Nanobody design against a PIN domain nuclease

The target is the PIN domain nuclease of a toxin-antitoxin system from the Bacteroidota/Chlorobiota group: MPFLLDTHTFIWFINGDPNLPKGVIKEIQSLKNQCFISIASIWEIAIKSKLGKLSFSGGFDKLEEFLTENQIEILPITFNHIQTLNELDFQHRDPFDRILIAQGISEKITILTMDQNFKLYNVTVLW

The starting nanobody, numbered sequentially along its chain, is: EVQLVESGGGLVQAGGSLRLSCVASGITFSMYLMAWYRQPPGNERDWVATISRRTTMYADSVKGRFTVSRDNAKNTLYLQMNSLEPEDTATYYCWDTSNRIWGQGTLVTVSS

Backbone model:
């Protein structure tokens, strides 16, 4: 089953954060599933790292290796994703969340997210 | 039942080194994510480092000074701590992310 990690879920996976539910970890680590991280989430991480709002450093250089080891693929942004984004209701201000939602709708991918605001949109979420 | 037992803590002078160990019993360490956390006196637990098979990630405060590794044959996770500072004083915990299990902790005290 394909899954798209939101940015917080991915950071929690990197940290081994106790807030990440066992069921979510199991889905990410399962060989039966295809997991993605959006290029938009990578961009958001880069911004937070530069602003000093991220708890790990030098880890950005290690992200690609980490993704490969954990079989997490980068999902690029396509024109179709932007078309879907342009049609979204403006109920949510975060541009990174909005593009993730658009990608989830367009690709019909379930988003692994704790954020209840994702449920306001026509996208499947799991937590 | 899975248990994690940390050891190797103690009192060390600033600039010194310590090597912590975390031994797991009751499970096989395969396809899982392990981390070190620390709890300074009177504070919350802070992330220190993560290891995924071979890839390691570190908190800003410890990068370049601490190294995480593991020996799967011994079911043991290690934290090599060099150039210790008084700010590194904390109880150190290993954390098994997949099984959601904490160890009991080992106290590290770094004196000036």
């Amino acid at each position: 089953m394909p899954f798209l990690l939101d940015t917080h879920t991915f950071i929690w996976f990197i940290n081994g954060d106790p807030n990440l539910p066992k069921g979510v970890i199991k889905e990410i680590q399962s060989l039966k599933n295809q997991c993605f991280i959006s290029i938009a989430s990578i961009w958001e991480i880069a911004i937070k790292s530069k602003l000093g709002k991220l708890s790990f450093s030098g880890g950005f250089d290690k992200l690609e290796e980490f993704l490969t080891e954990n079989q997490i693929e980068i999902l690029p942004i396509t024109f179709n994703h932007i078309q879907t984004l342009n049609e979204l209701d403006f109920q949510h201000r975060d541009p990174f969340d909005r593009i993730l939602i658009a990608q989830g709708i367009s690709e019909k991918i379930t988003i692994l997210t704790m954020d209840q605001n994702f449920k306001l949109y026509n996208v499947t979420v799991l937590w | 039942e899975v248990q994690l037992v940390e050891s190797g803590g103690g009192l060390v002078q600033a600039g010194g080194s310590l090597r912590l160990s975390c031994v797991a019993s009751g499970i096989t360490f395969s396809m899982y994510l392990m981390a070190w956390y620390r709890q300074p006196p009177g504070n919350e637990r802070d992330w220190v480092a993560t290891i995924s098979r071979r890839t390691t990630m570190y908190a800003d405060s410890v990068k370049g000074r601490f190294t995480v590794s593991r020996d799967n044959a011994k079911n043991t996770l290690y934290l090599q701590m060099n150039s210790l500072e008084p700010e590194d004083t904390a109880t150190y915990y290993c954390w098994d992310t997949s099984n959601r299990i904490w160890g009991q902790g080992t106290l590290v005290t770094v004196s000036s």

All structures and binding effects described here are computed predictions, not measurements.

1. The first variant is S52R+T56S+N99D. In the binder's CDR2, S52 rests against target F66 and hydrogen bonds to target N70, while T56 grazes target K62. N99, in CDR3, grazes target K22. Predicted binding is reduced, and the starting design stays. The variant cannot be placed reliably on the target, and the three effects cannot be separated.

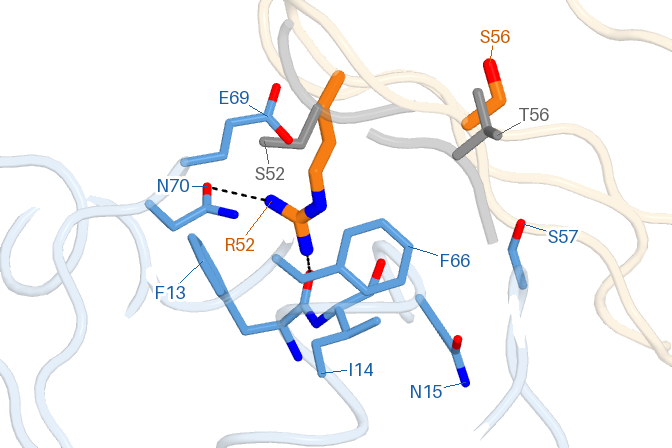
S52R and T56S near target F66, E69 and N70, with old side chains gray, new ones orange and target residues blue. Throughout, dashed lines are the polar contacts of just the one model drawn; the description keeps to bonds found in a majority of the models.

2. S52N changes only the serine that meets target F66 and N70. This is a poorer predicted binder than the start, with an uncertain binding mode. Asparagine can also hydrogen bond, so its extra bulk or different geometry may be the difficulty.

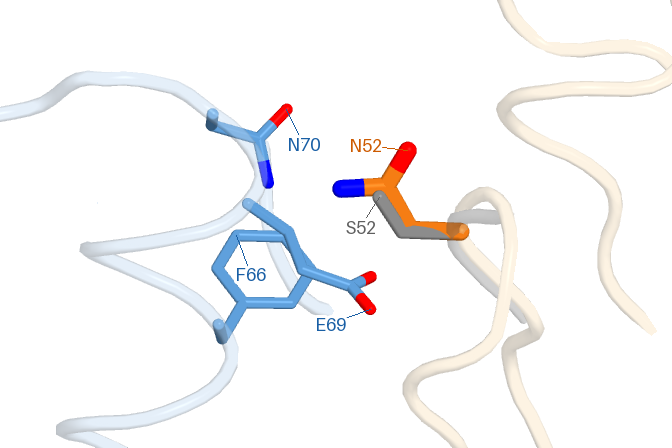
S52N beside target F66, E69 and N70.

3. R53Y replaces a CDR2 arginine that brushes target E69. The variant is inferior by the score and is dropped. No dependable complex emerges, though losing a positive charge near a glutamate could contribute.

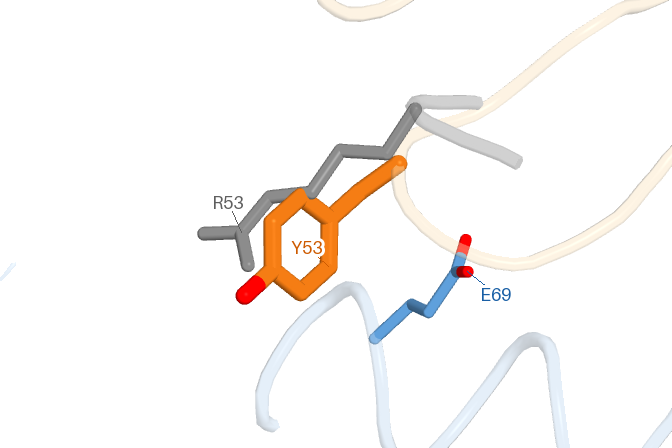
R53Y near target E69, with the variant overlaid on the earlier design's pose.

4. T55M alters a CDR2 threonine that lies against target F66 and hydrogen bonds to target E69 through both backbone and side chain. Predicted binding is reduced, so T55 stays. The new contacts are uncertain, but methionine lacks the hydroxyl and may be too long to sit against this helix.

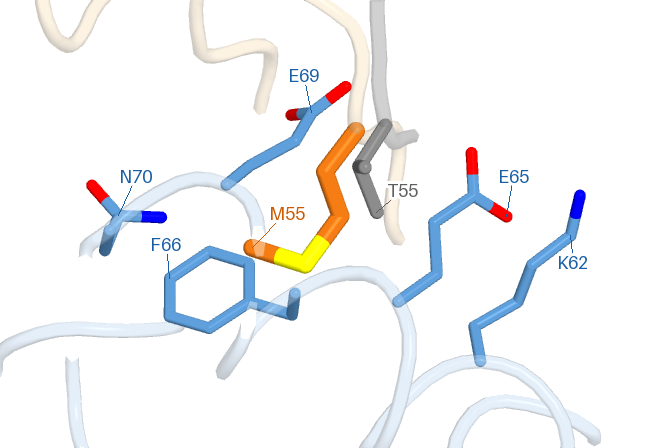
T55M superimposed on the earlier pose, beside target K62, E65, F66 and E69.

5. R53K+R54S+A59Q edits CDR2, where R53 brushes target E69, R54 forms a salt bridge and a backbone hydrogen bond with it, and A59 grazes target S55 and F56. Predicted binding is improved, making this the best design so far. S54 keeps the backbone bond and trades the salt bridge for a hydrogen bond, while K53 and Q59 touch the target only lightly. Binder W47 loses contact with target S55, and binder D60 loses its bond to the backbone of target S57. These changes do not explain the gain or single out an edit.

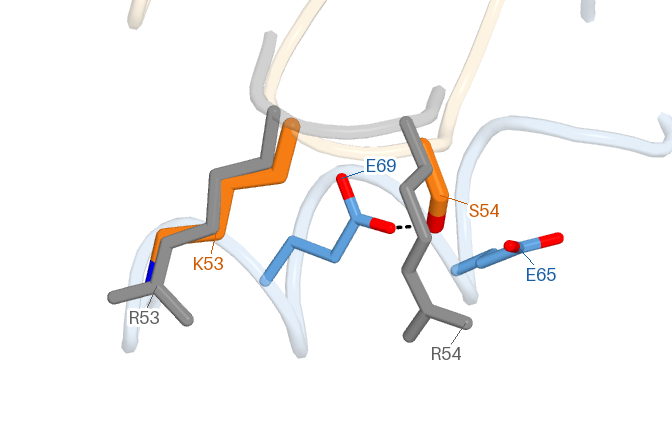
R54S and R53K with target E65 and E69.

6. L33Y changes a CDR1 leucine lying against target F13 and F66. The variant is a far better predicted binder and is carried forward. Y33 gives up F66 but lies against target F13, G16 and I25, and hydrogen bonds to the F13 backbone. Binder W47 and T50 also gain bonds to the backbone of target N15. Tyrosine probably suits this patch because its ring covers nonpolar surface while its hydroxyl reaches exposed backbone.

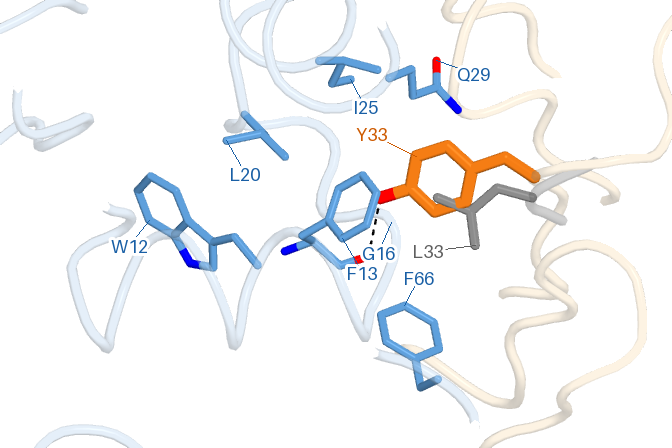
L33Y among target F13, G16, I25 and F66.

7. Next comes S54R+S98N+R100Q. Binder S54 hydrogen bonds to target E69. In CDR3, S98 bonds to target Q29, and R100 bonds to the backbone of target P18 and L20 while lying along K22. Predicted binding is greatly reduced, and none of the edits is kept. N98 still bonds to Q29, but R54 retains only the backbone bond to E69, and Q100 loses the bond to P18. Either loss may matter.

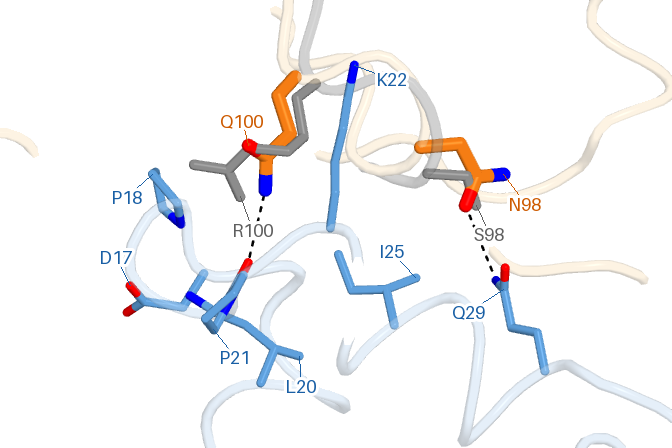
R100Q and S98N with target P18, L20, K22 and Q29.

8. N99S shortens the CDR3 residue that grazes target K22. The variant is far inferior by the score to the best design so far and has no reliable placement. So light a contact does not explain this; asparagine may instead help shape the loop.

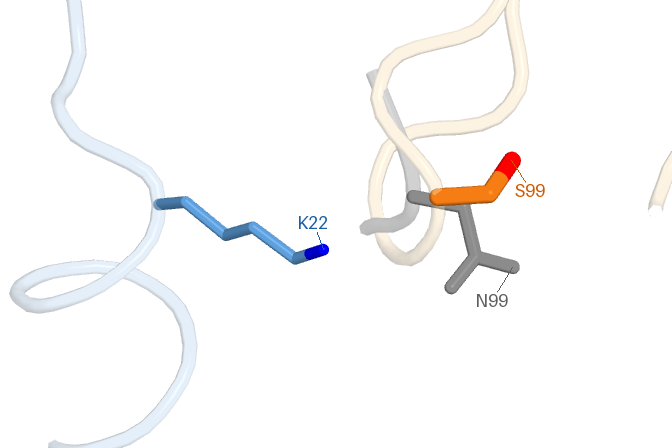
N99S near target K22, overlaid on the earlier design's pose.

9. Y33N+S54K+T97G spans the three binder loops. Y33 meets target F13, G16 and I25, S54 bonds to target E69, and T97 rests on target G16. This is a much poorer predicted binder, with an uncertain pose, and it is discarded. Removing the ring and loosening CDR3 with glycine are plausible causes, but no edit is tested alone.

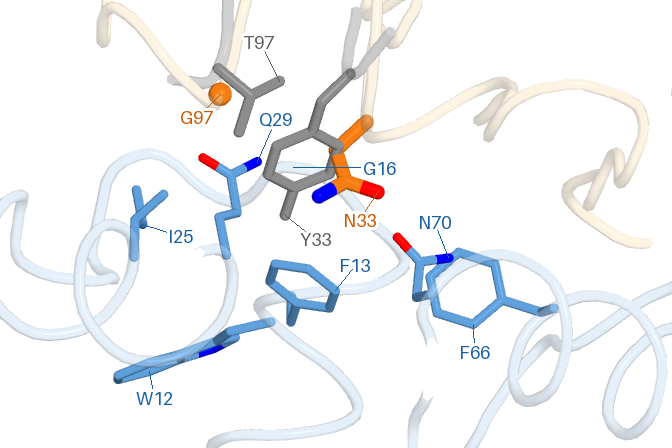
Y33N and T97G beside target F13, G16 and I25.

10. T97V edits only the CDR3 threonine resting on target G16. Predicted binding is improved, and this becomes the best design so far. V97 keeps that contact, binder M57 gains target F66, and binder Q59 gains target S55, while binder K53 stops packing against target E69. Valine resembles threonine with a methyl in place of the hydroxyl, which probably suits a position that packs without hydrogen bonding to the target.

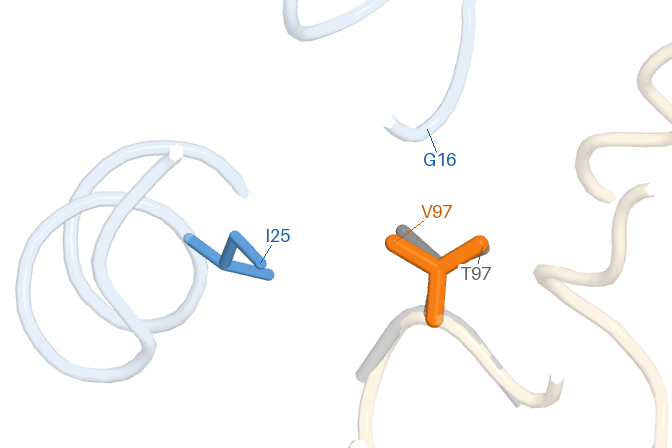
T97V with target G16 and I25.

11. K53R restores the original residue in place of a lysine that now hydrogen bonds to the backbone of target E69. The variant is superior by the score and is kept. R53 preserves the bond and also lies against target N70, so its broad guanidinium group may fit this part of the helix better. Nearby, binder T55 gains packing with target E69 and loses a bond to E65, and binder Q59 eases away from target S55.

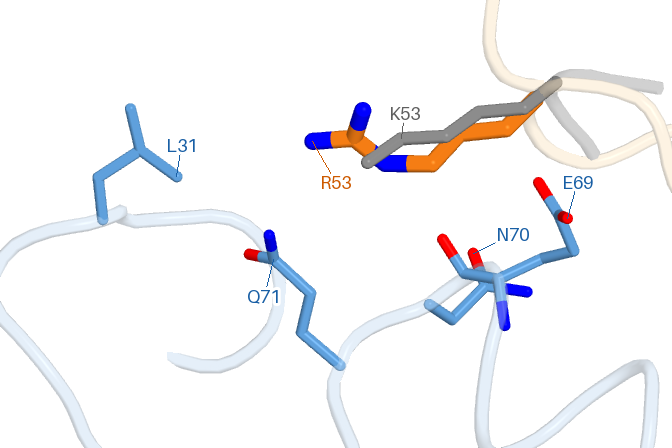
K53R near target L31, E69, N70 and Q71.

12. R100N replaces the CDR3 arginine that bonds to the backbone of target P18 and L20 and lies along K22. Predicted binding is sharply reduced, so R100 stays. No trustworthy pose results. A short, neutral amide probably cannot match arginine's reach and hydrogen bond donors, which also fits the bond lost by glutamine in variant 7.

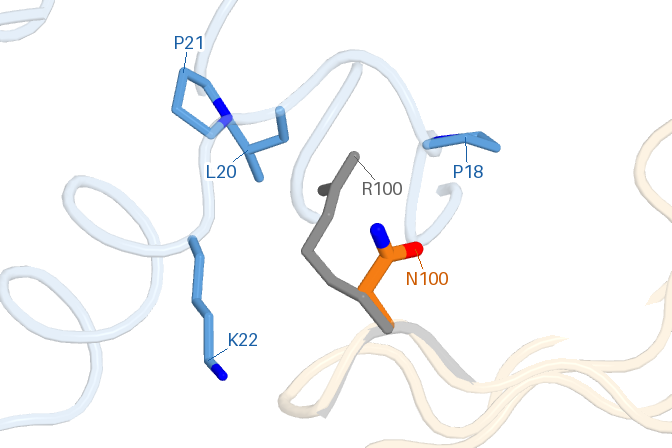
R100N laid onto the earlier pose, with target P18, L20, P21 and K22.

13. Q59A reverts a CDR2 residue that only brushes target S55. It is a poorer predicted binder, and Q59 is retained. A59 makes no steady target contact. Binder D60 loses packing with target S55 and bonds to the side chain of target S57 instead of its backbone, while binder K63 loses its bond to target G58. Glutamine may help indirectly, by positioning these neighbors.

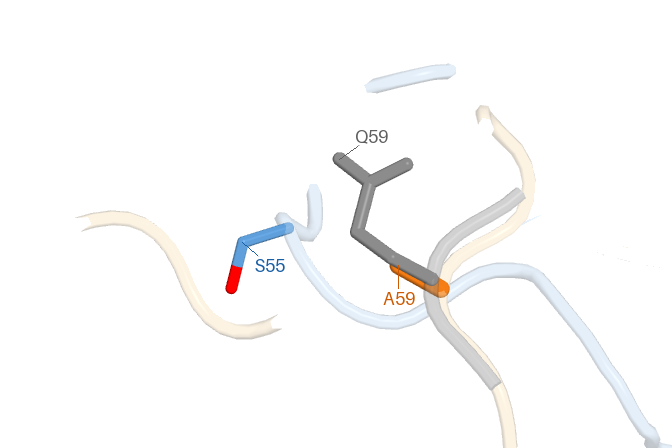
Q59A beside target S55.

14. Y58T changes a CDR2 tyrosine in light contact with target S55 and F56. The variant is inferior by the score and is set aside. T58 makes the same light contacts, but binder M57 loses target G59, suggesting that the ring supports the adjoining binder structure.

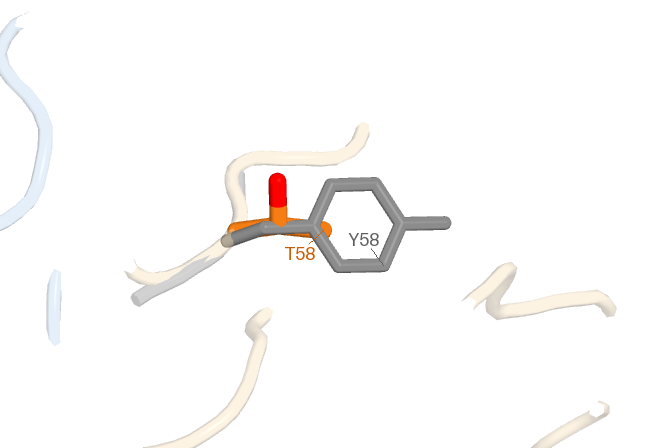
Y58T, with no target residue close enough to be drawn.

15. T50N alters a CDR2 threonine that rests on target I14 and hydrogen bonds to the backbone of I14 and N15. Predicted binding is greatly reduced, and T50 stays. The modelled complex is unreliable, but a longer amide probably cannot reproduce the hydroxyl's close fit to that backbone.

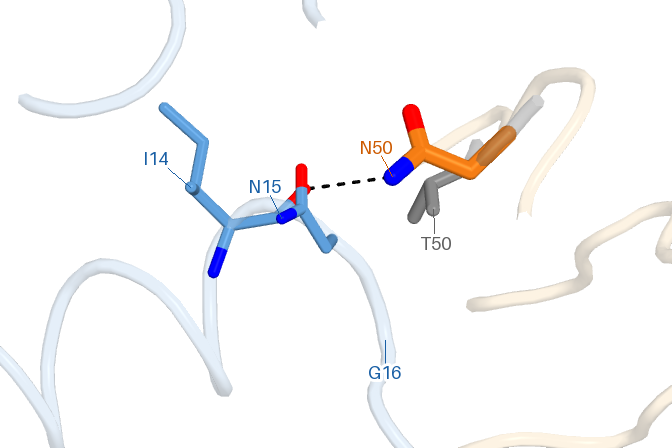
T50N with target I14, N15 and G16.

16. T55W replaces the threonine now lying against target K62, E65, F66 and E69. This much poorer predicted binder has no well-defined pose and is dropped. Together with T55M, it suggests that the helix face leaves room for only a compact side chain.

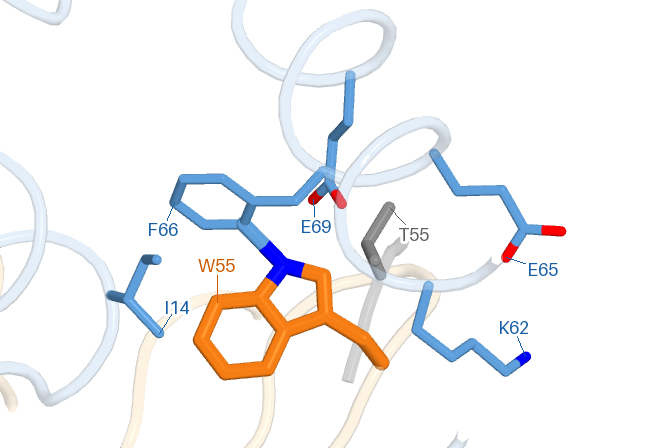
T55W beside target K62, E65, F66 and E69.

17. S52W edits the serine that touches target F66 and hydrogen bonds to N70. The variant is far inferior by the score and is not kept. W52 contacts target Q29, F66 and N70, but the hydrogen bond disappears. Binder W47 and D60 lose packing with target S55, and D60 with F56 as well. Bulk here may shift the whole binder, consistent with the other larger residues tried at this position.

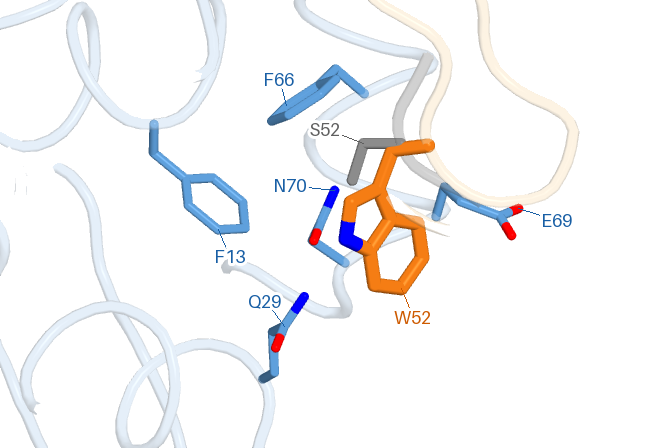
S52W among target Q29, F66 and N70.

The best design overall is variant 11, which differs from the start by L33Y+R54S+A59Q+T97V. It is a far better predicted binder than the start, with a confidently modelled interface. Its sequence is: EVQLVESGGGLVQAGGSLRLSCVASGITFSMYYMAWYRQPPGNERDWVATISRSTTMYQDSVKGRFTVSRDNAKNTLYLQMNSLEPEDTATYYCWDVSNRIWGQGTLVTVSS

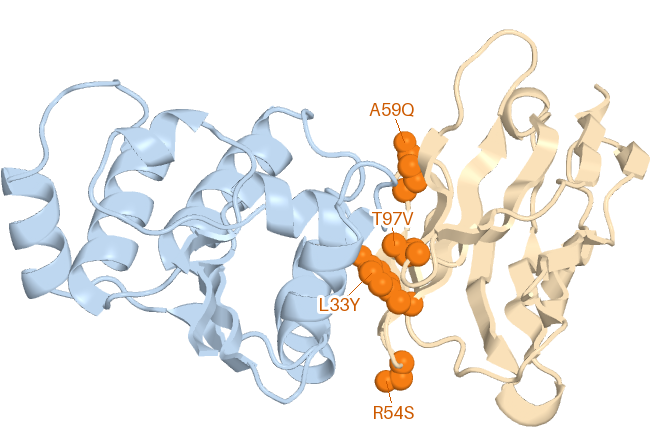
The whole final complex, with the target pale blue, the binder pale orange and side chains that differ from the start as orange spheres.

The predictions favor a binder that hydrogen bonds to the target's exposed backbone between F13 and L20 while covering the nearby nonpolar surface. Tyrosine at binder position 33 gives the clearest gain. A compact hydroxyl at 50, a long arginine at 100 and a small nonpolar valine at 97 also suit this region. Binder Y37, W47, W95 and W102 add aromatic contacts, though no variant tests them.

Along the target helix from K62 to N70, the predictions favor small residues at binder positions 52 and 55, and arginine at 53. Binder S54 bonds to target E69, but its benefit is never isolated. Binder M57, D60 and K63 hold the target loop from S55 to G59, apparently supported by binder Y58 and Q59. The edits to avoid are larger side chains at 50, 52 or 55 and a shorter one at 100. Light contact does not make a position free to change, since trimming binder Y58, Q59 or N99 also reduces predicted binding.